# Side-chain edits at the interface of a minibinder and a PadR regulator domain

The binder covers a surface built from helices near both ends of the target chain and a loop bearing histidine and isoleucine side by side. The target is a transcription regulator PadR N-terminal domain-containing protein from unclassified Candidatus Bathyarchaeota, and the binder is a helical minibinder of 73 residues.

Target sequence: MPKPQGSCGATKMKILAIISNNGDDGQESYGYDIWRTMKESFHIYLDDKDIGNVYHHLNDLCALNYVSRDDSVPDGRCFYNVTDEGRAVKTKYSQYVEILKSGK

Starting binder sequence: DQQQQYRLQVRLLQQQLEIYMNENGHLSPDIRNKFRAIIRYKRQGGDLEEIIRRMSRLIRRIDDILDDLDRQQ

Predicted complex (target, then binder):
């Protein structure tokens, strides 16, 4: 099945939505918390072993320059932010933001 | 109460599936038929936990298809 131009599937859009929504609430987005939100709000990646899929997509999003990784906190964790390039595709992830806000 | 939480879960899962159906015109007729079957079961007063299981499985199946298309090969 062919994909639309841009190679950004639904899982990547859900991750962008989570990071964007956390930023709206003044919260930092760590990879474990992103995975937990995927389970709780989108009901995918239910097994603990699936956390690696989330990190794989985060790495891809960083390579696409839609997400930036910040390692400035001293506790060894990285947190993630949506870049200006990521925000340019907001129309693709905004419906997932609506789902996140409806679940609160 | 737990029934209210199940109803909220069903609403959110259905909303996600509706996004998928509207945004991905290339999804097979089998997937669309499975979604319609779940909705029919829900309208007939189907068990909320079973509806959640069926919707979650369908979402996972669609996500796997879309992730396969997204992967660099």
């Amino acid at each position: 099945m062919p994909k639309p131009q841009g190679s950004c599937g639904a899982t990547k859009m859900k991750i962008l939505a989570i990071i964007s929504n956390n930023g709206d609430d003044g919260q930092e987005s760590y990879g474990y918390d992103i995975w937990r939100t995927m389970k709780e709000s989108f009901h995918i990646y239910l097994d603990d072993k699936d956390i690696g899929n989330v990190y794989h997509h985060l790495n891809d999003l960083c390579a696409l320059n839609y997400v930036s990784r910040d390692d400035s906190v001293p506790d060894g964790r990285c947190f993630y932010n949506v870049t200006d390039e990521g925000r340019a595709v907001k129309t693709k992830y905004s419906q997932y933001v609506e789902i996140l806000k409806s679940g609160k | 109460d737990q029934q209210q939480q199940y109803r909220l879960q069903v609403r959110l899962l259905q909303q996600q599936l509706e996004i998928y159906m509207n945004e991905n015109g290339h999804l097979s007729p089998d997937i669309r038929n499975k979604f319609r079957a779940i909705i029919r079961y829900k309208r007939q007063g189907g068990d909320l936990e079973e509806i959640i299981r069926r919707m979650s499985r369908l979402i996972r199946r669609i996500d796997d298809i879309l992730d396969d298309l997204d992967r660099q090969q």

Initially, binder helix 1 lies against target F42, H43 and the helix carrying Q95, Y96 and I99, while binder helix 3 presents acidic side chains to target T11, K12 and K14. No binding measurements enter this account; every structure and outcome is a prediction. Each mutant is made from, and compared with, the running best, which at first is the starting design.

## Contacts around target H43 and I99

According to the prediction, the mutant combining Q9->M, S56->G and D67->E binds the target worse than the running best. Beforehand, binder Q9 in helix 1 rests against target H43, while in helix 3 binder S56 grazes the same histidine and D67 hydrogen-bonds to target T11. The mutant cannot be placed reliably, so its contacts are unknown. Glycine may destabilize the helix, or glutamate may overreach the threonine, but the effects are not separable.

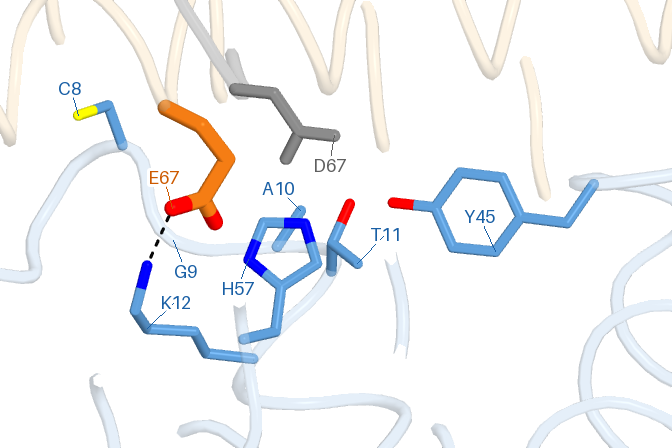
Binder edit D67->E, with the old side chain gray, the new one orange, and target residues including T11, K12 and H57 blue. In every panel, a dashed line is a polar contact in that particular model; the text goes by what most predictions agree on, which may be fewer bonds.

Following L13->M, the target is predicted to be bound far better than by the running best. In helix 1, the leucine lies against target H43, whereas the methionine reaches target I44. Binder Q9 also moves from the histidine to the isoleucine and hydrogen-bonds to the backbone of target E40, and binder L12 gains contact with target I99. A flexible, unbranched hydrophobic chain plausibly fits this loop more easily. The edit is carried forward.

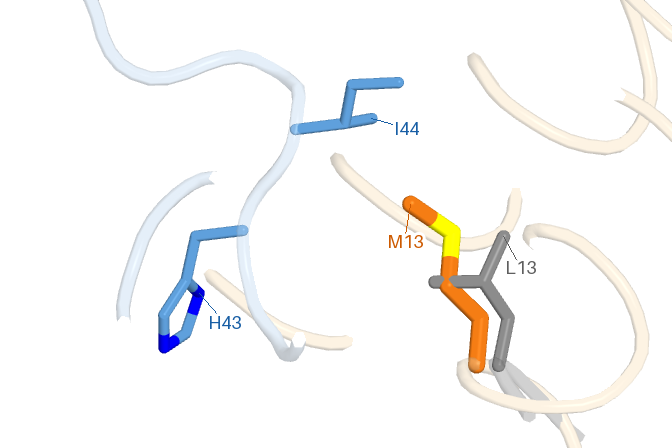
Binder edit L13->M beside target H43 and I44.

Given Q15->H and I19->L, the mutant is expected to fall far short of the running best in binding. Binder Q15 rests on target I99, and binder I19 nestles among target Q95, Y96 and I99. Afterwards, the histidine has no persistent partner, the leucine only brushes target Q95, and the binder shifts position. Helix 1 appears to lose its fit against this patch, although either edit could be responsible.

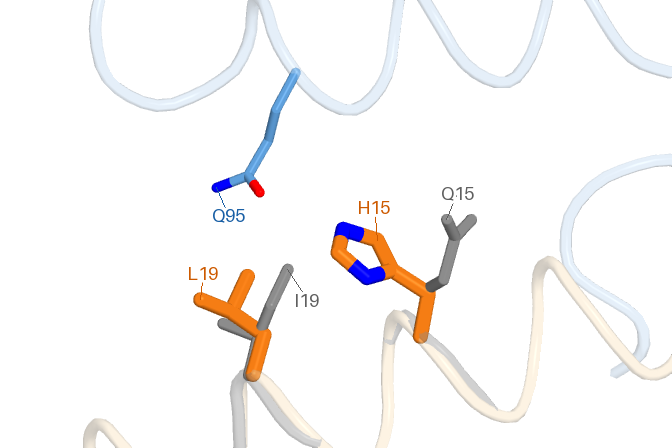
Binder edits I19->L and Q15->H with target Q95, the old binder superimposed on the new pose.

The net prediction for L12->F, R60->H and L66->A is much poorer binding. In the running best, binder L12 contacts target I99 and G103, binder R60 forms a salt bridge with target D50, and binder L66 covers target A10. No dependable arrangement emerges for the mutant. Added bulk in helix 1, together with reduced charge and hydrophobic surface in helix 3, may disturb all of these sites at once.

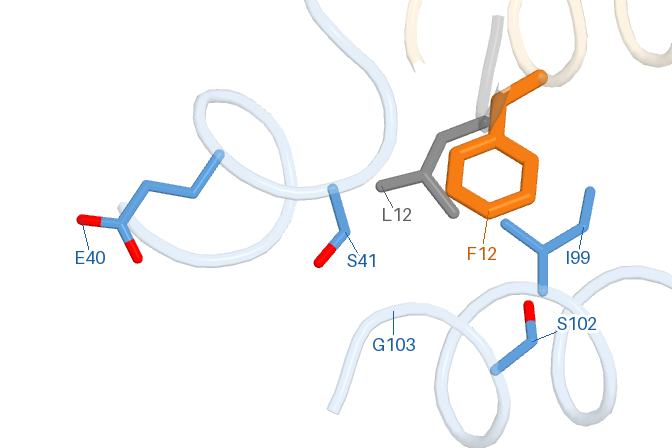
Binder edit L12->F with target E40, S41, I99, S102 and G103.

## Helix 3 beside the target loop

As modelled, R61->D is a large loss for binding. Neither side chain at this helix 3 position keeps contact with the target, so direct contacts do not explain the result. Elsewhere, binder Q9 trades target E40 and I44 for H43, and binder L12 leaves target G103. The charge reversal may act indirectly, by unsettling a helix already rich in aspartate.

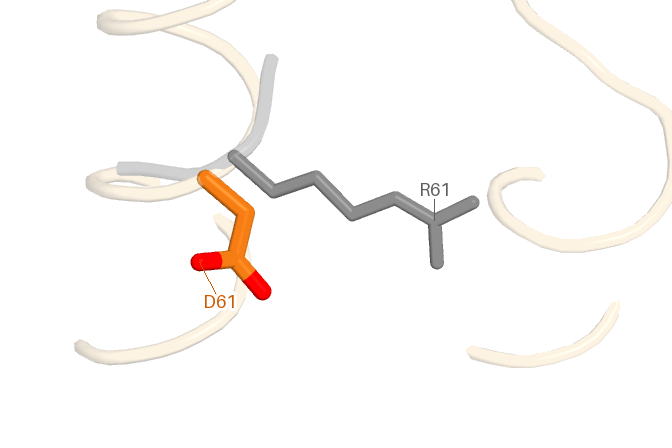
Binder edit R61->D, with no target residue near enough to be drawn.

The prediction has the mutant carrying L8->M and I59->V binding less well than the running best. At binder position 8 in helix 1, either residue merely skims target S102 and G103. In helix 3, the isoleucine lightly touches target K14, F42 and H43, while the smaller valine settles against target I44. Binder Q9 and M13 meanwhile leave that isoleucine for target H43, so packing is redistributed, with no clear cause for the loss.

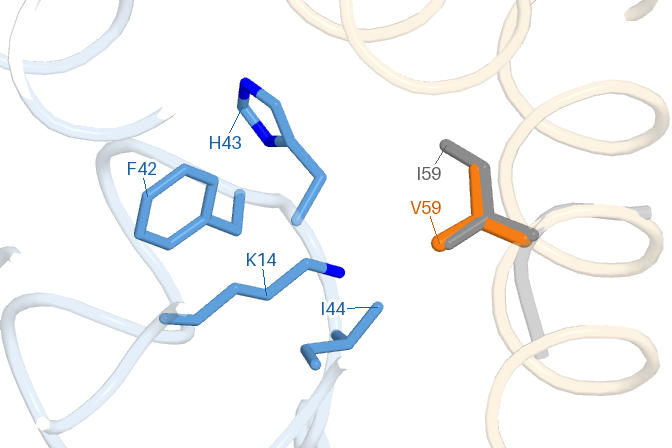
Binder edit I59->V with target K14, F42, H43 and I44.

Following R60->K, the target is expected to be bound more weakly than by the running best. The binder arginine pairs with target D50, but the lysine finds no lasting partner, and binder Q9 and M13 again move from target I44 to H43. Because the charge is conserved, the loss suggests a role for the longer reach and broad guanidinium group of arginine.

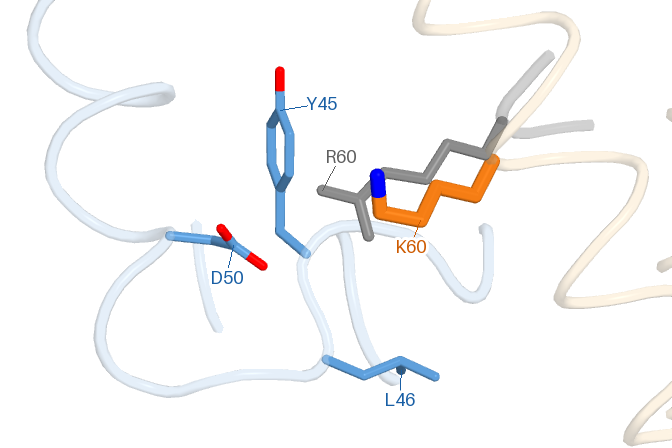
Binder edit R60->K with target Y45, L46 and D50.

## The target helices bearing K14 and Q95

Given Y20->M, the mutant is expected to surpass the running best in binding. The helix 1 tyrosine lies against target A10 and Y96 and hydrogen-bonds to target K14, whereas methionine makes only glancing contact with target K14 and Y96. Elsewhere, binder D67 gains a hydrogen bond to target H57, and binder Q9 and M13 settle on target H43, so that arrangement is evidently compatible with a gain. The local contacts do not explain the improvement, though a slimmer side chain may let helix 3 seat differently. The edit is retained.

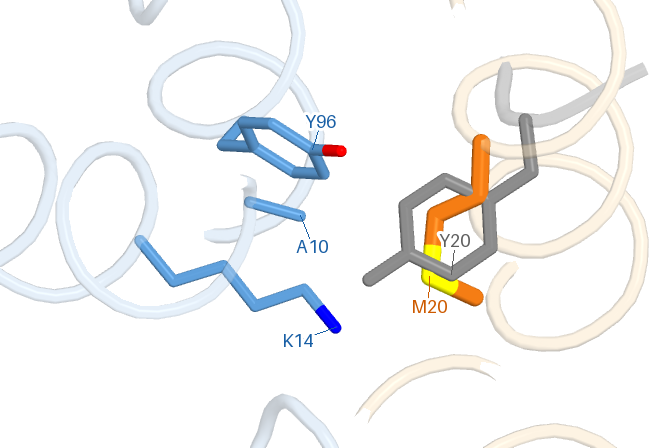
Binder edit Y20->M with target A10, K14 and Y96.

The overall result for Q9->K and D70->E is improved predicted binding. The new lysine lies against target H43, as the glutamine does. Near the end of helix 3, glutamate preserves the salt bridge to target K12 and now packs against that lysine instead of target C8. Its extra methylene may allow a more comfortable ion pair, but neither edit is tested alone. Both are carried forward.

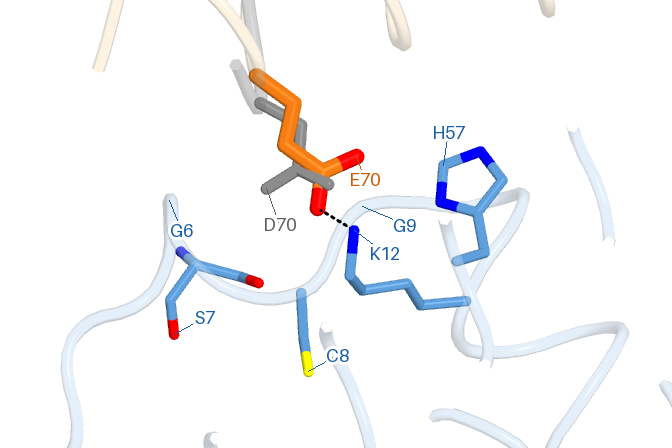
Binder edit D70->E with target residues including C8, G9 and K12.

On the computed evidence, E23->R is a large loss for binding. The helix 1 glutamate scarcely reaches target Q95, whereas arginine lies along it, hydrogen-bonds to target S94 and forms a salt bridge with target E98. However, the binder shifts, separating its L12 from target S102 and its Q15 from target I99, and breaking the hydrogen bond from its Q16 to target K14. The new interactions appear to draw helix 1 away from more valuable ones.

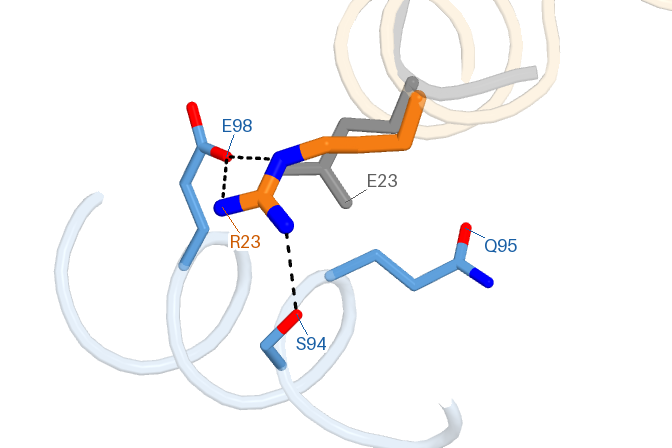
Binder edit E23->R with target S94, Q95 and E98, the old binder superimposed on the new pose.

According to the prediction, the mutant with I19->G and S56->V binds far worse than the running best. Glycine removes the binder side chain that sits among target Q95, Y96 and I99, leaving a backbone hydrogen bond to the glutamine. Valine meets target H43 more fully than serine, but the binder moves and its D67 loses a hydrogen bond to target Y45. Lost packing and a more flexible helix 1 are plausible causes, although the valine may contribute.

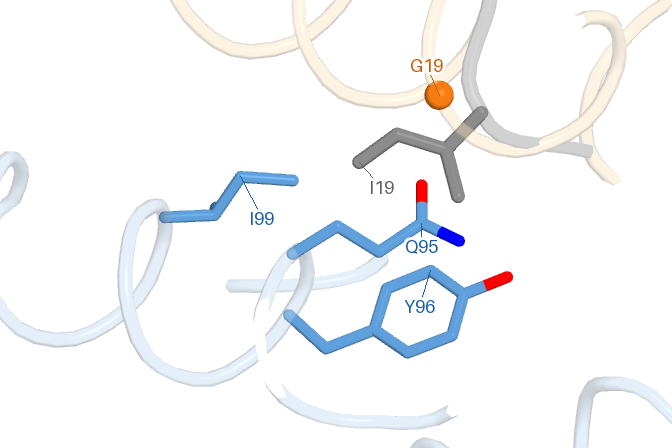
Binder edit I19->G with target Q95, Y96 and I99.

## The binding face and the helix behind it

Following Y41->F, the target is predicted to be bound about as well as by the running best. This binder position lies in helix 2, and neither ring engages the target consistently. The hydroxyl group seems dispensable, and the running best keeps its tyrosine.

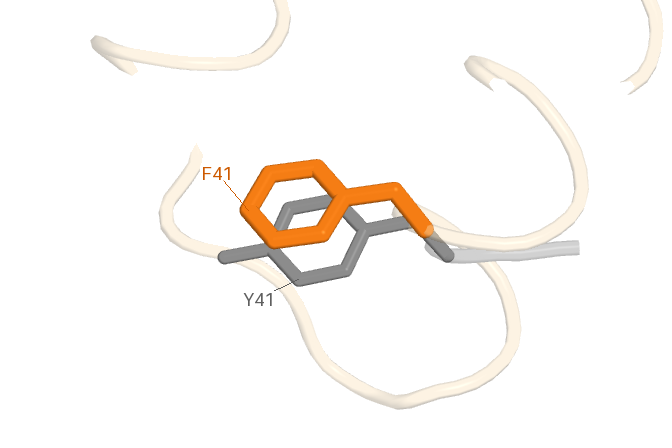
Binder edit Y41->F, with no target residue within drawing range.

Given R11->K, M13->F and I19->V, all in helix 1, the mutant is expected to fall short of the running best in binding. Binder position 11 has no regular target partner with either residue, and phenylalanine, like methionine, rests on target H43. Valine retains target Q95 and Y96 but loses I99, as does binder Q16. Being one carbon smaller than isoleucine, valine may underfill the patch, though the accompanying edits prevent a firm assignment.

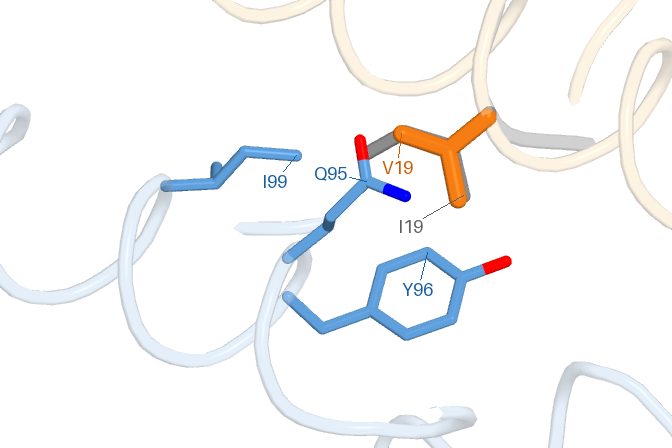
Binder edit I19->V with target Q95, Y96 and I99.

The net prediction for D63->K is much poorer binding. From helix 3, the aspartate hydrogen-bonds to target T11, forms a salt bridge with target K14 and lies against target I44. With lysine, the binder has no well-defined placement. The likely reason is that a positive charge now faces target K14, turning attraction into repulsion.

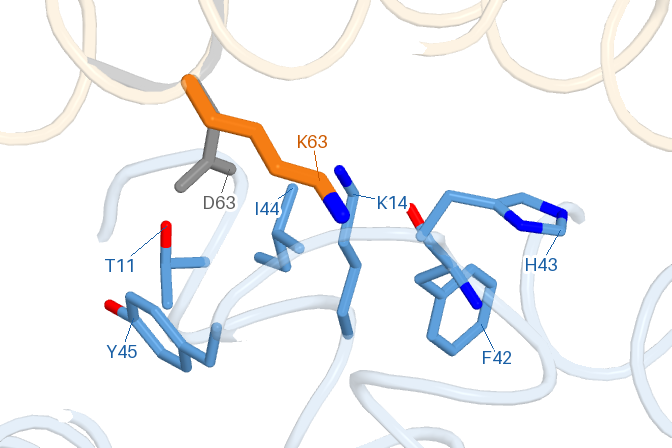
Binder edit D63->K with target residues including T11, K14 and I44, the mutant superimposed on the earlier design's pose.

As modelled, the pairing of R60->L and E70->Q is a large loss for binding. In the running best, binder R60 now stretches across target I44 and L46, and binder E70 pairs with target K12. The mutant's position is too uncertain to assign contacts. Leucine lacks the reach of arginine and glutamine cannot form a salt bridge, so either could loosen helix 3.

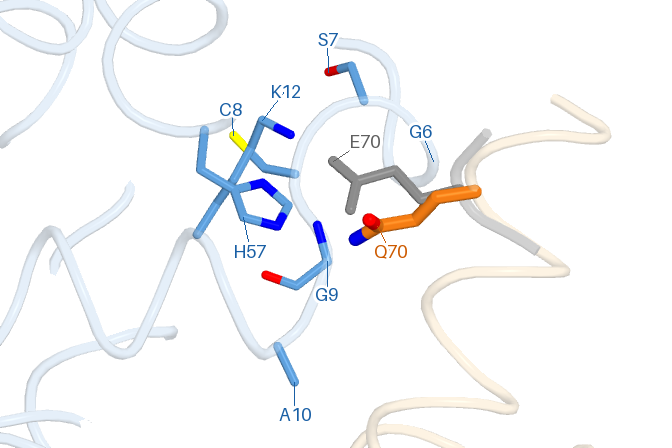
Binder edit E70->Q with target residues including C8, K12 and H57, the mutant superimposed on the earlier design's pose.

According to the prediction, the P29->Q mutant binds much like the running best. Neither residue at this helix 2 position has a sustained target contact. Releasing the backbone constraint of proline apparently matters little here, and the edit is not adopted.

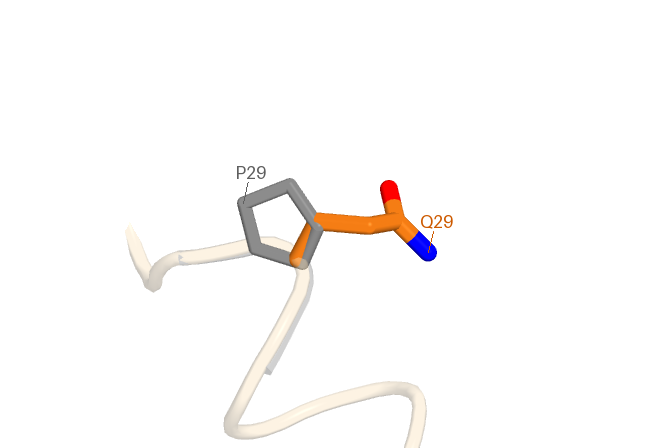
Binder edit P29->Q, with no target residue close enough to appear.

## The rim near target K92 and A10

Following E23->Q, I62->L and L69->I, the target is expected to be bound better than by the running best. Where the glutamate only grazes target Q95, glutamine hydrogen-bonds to it, rests against target K92 and bonds to that lysine's backbone. An amide can donate a hydrogen bond to a backbone carbonyl, which a carboxylate cannot. Binder M20 also closes onto target K14 and Y96. The helix 3 positions 62 and 69 lack stable target contacts before and after, but may contribute through internal packing. All three edits are carried forward.

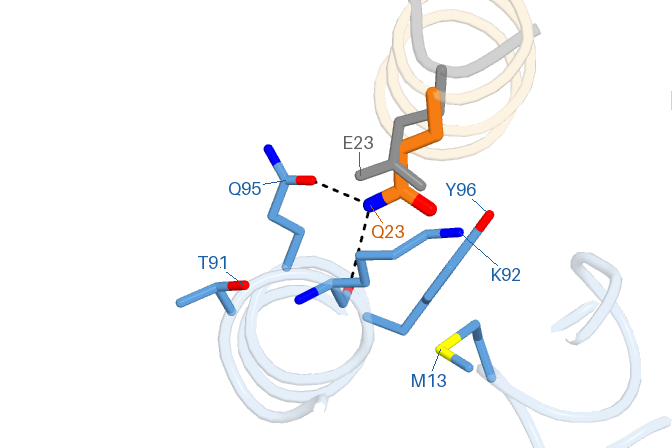
Binder edit E23->Q with target residues including K92, Q95 and Y96.

Given L66->F, the mutant is expected to fall short of the running best in binding. The helix 3 leucine by now only brushes target A10, and phenylalanine covers it more fully. Binder Q23 gains a hydrogen bond to target Y96 but loses its packing on target K92 and its bond to target Q95, while binder D63 loses its bond to target T11. The larger ring may gain local contact at the expense of polar geometry elsewhere.

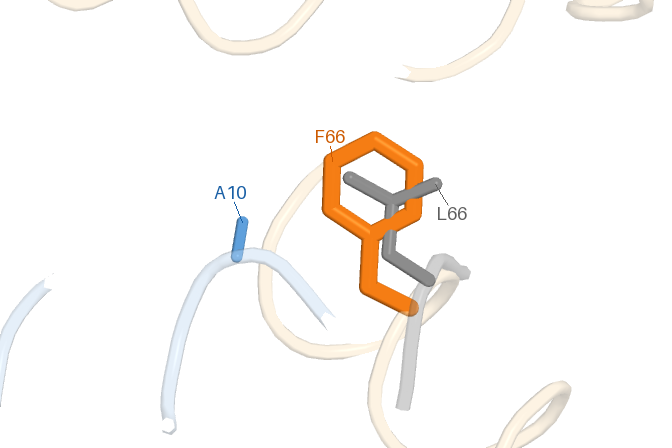
Binder edit L66->F beside target A10.

## The interface as a whole

The best design overall carries Q9->K, L13->M, Y20->M, E23->Q, I62->L, L69->I and D70->E. Its interface is modelled with confidence, and it is predicted to bind far better than the starting design.

Final binder sequence: DQQQQYRLKVRLMQQQLEIMMNQNGHLSPDIRNKFRAIIRYKRQGGDLEEIIRRMSRLIRRLDDILDDIERQQ

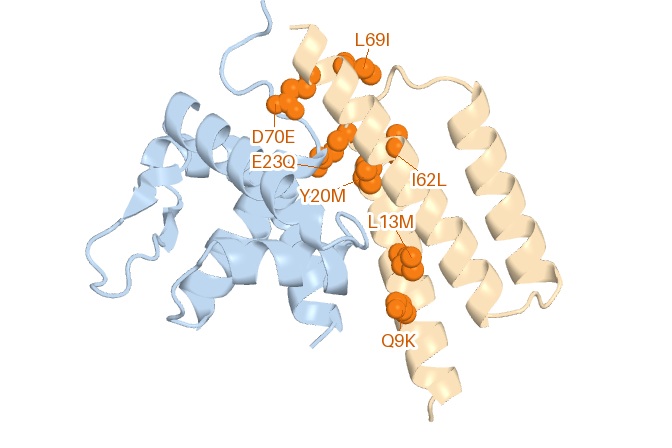
The final complex, with the target pale blue, the binder pale orange, and side chains that differ from the start shown as orange spheres.

Along binder helix 1, the predictions favor methionine at position 13, beside target H43, and at position 20, against target A10, K14 and Y96; each is supported by a single edit. They also favor isoleucine at position 19, spanning target Q95, Y96 and I99, although its replacements all come with other edits. Binder Q16, never varied, hydrogen-bonds to target K14 and the backbone of target F42. Lysine at binder position 9 and a neutral amide at 23 are favored as parts of combined edits.

Along binder helix 3, the predictions favor an acidic face, with D63 against target T11 and K14, D67 against target T11 and H57, and E70 against target K12, accompanied by arginine at position 60 beside the target loop. They disfavor charge reversal at binder positions 23, 61 and 63, lysine at 60, and phenylalanine at 66. Extra local contacts appear to be a poor trade when they displace established ones, and a position without target contacts is not necessarily free to change.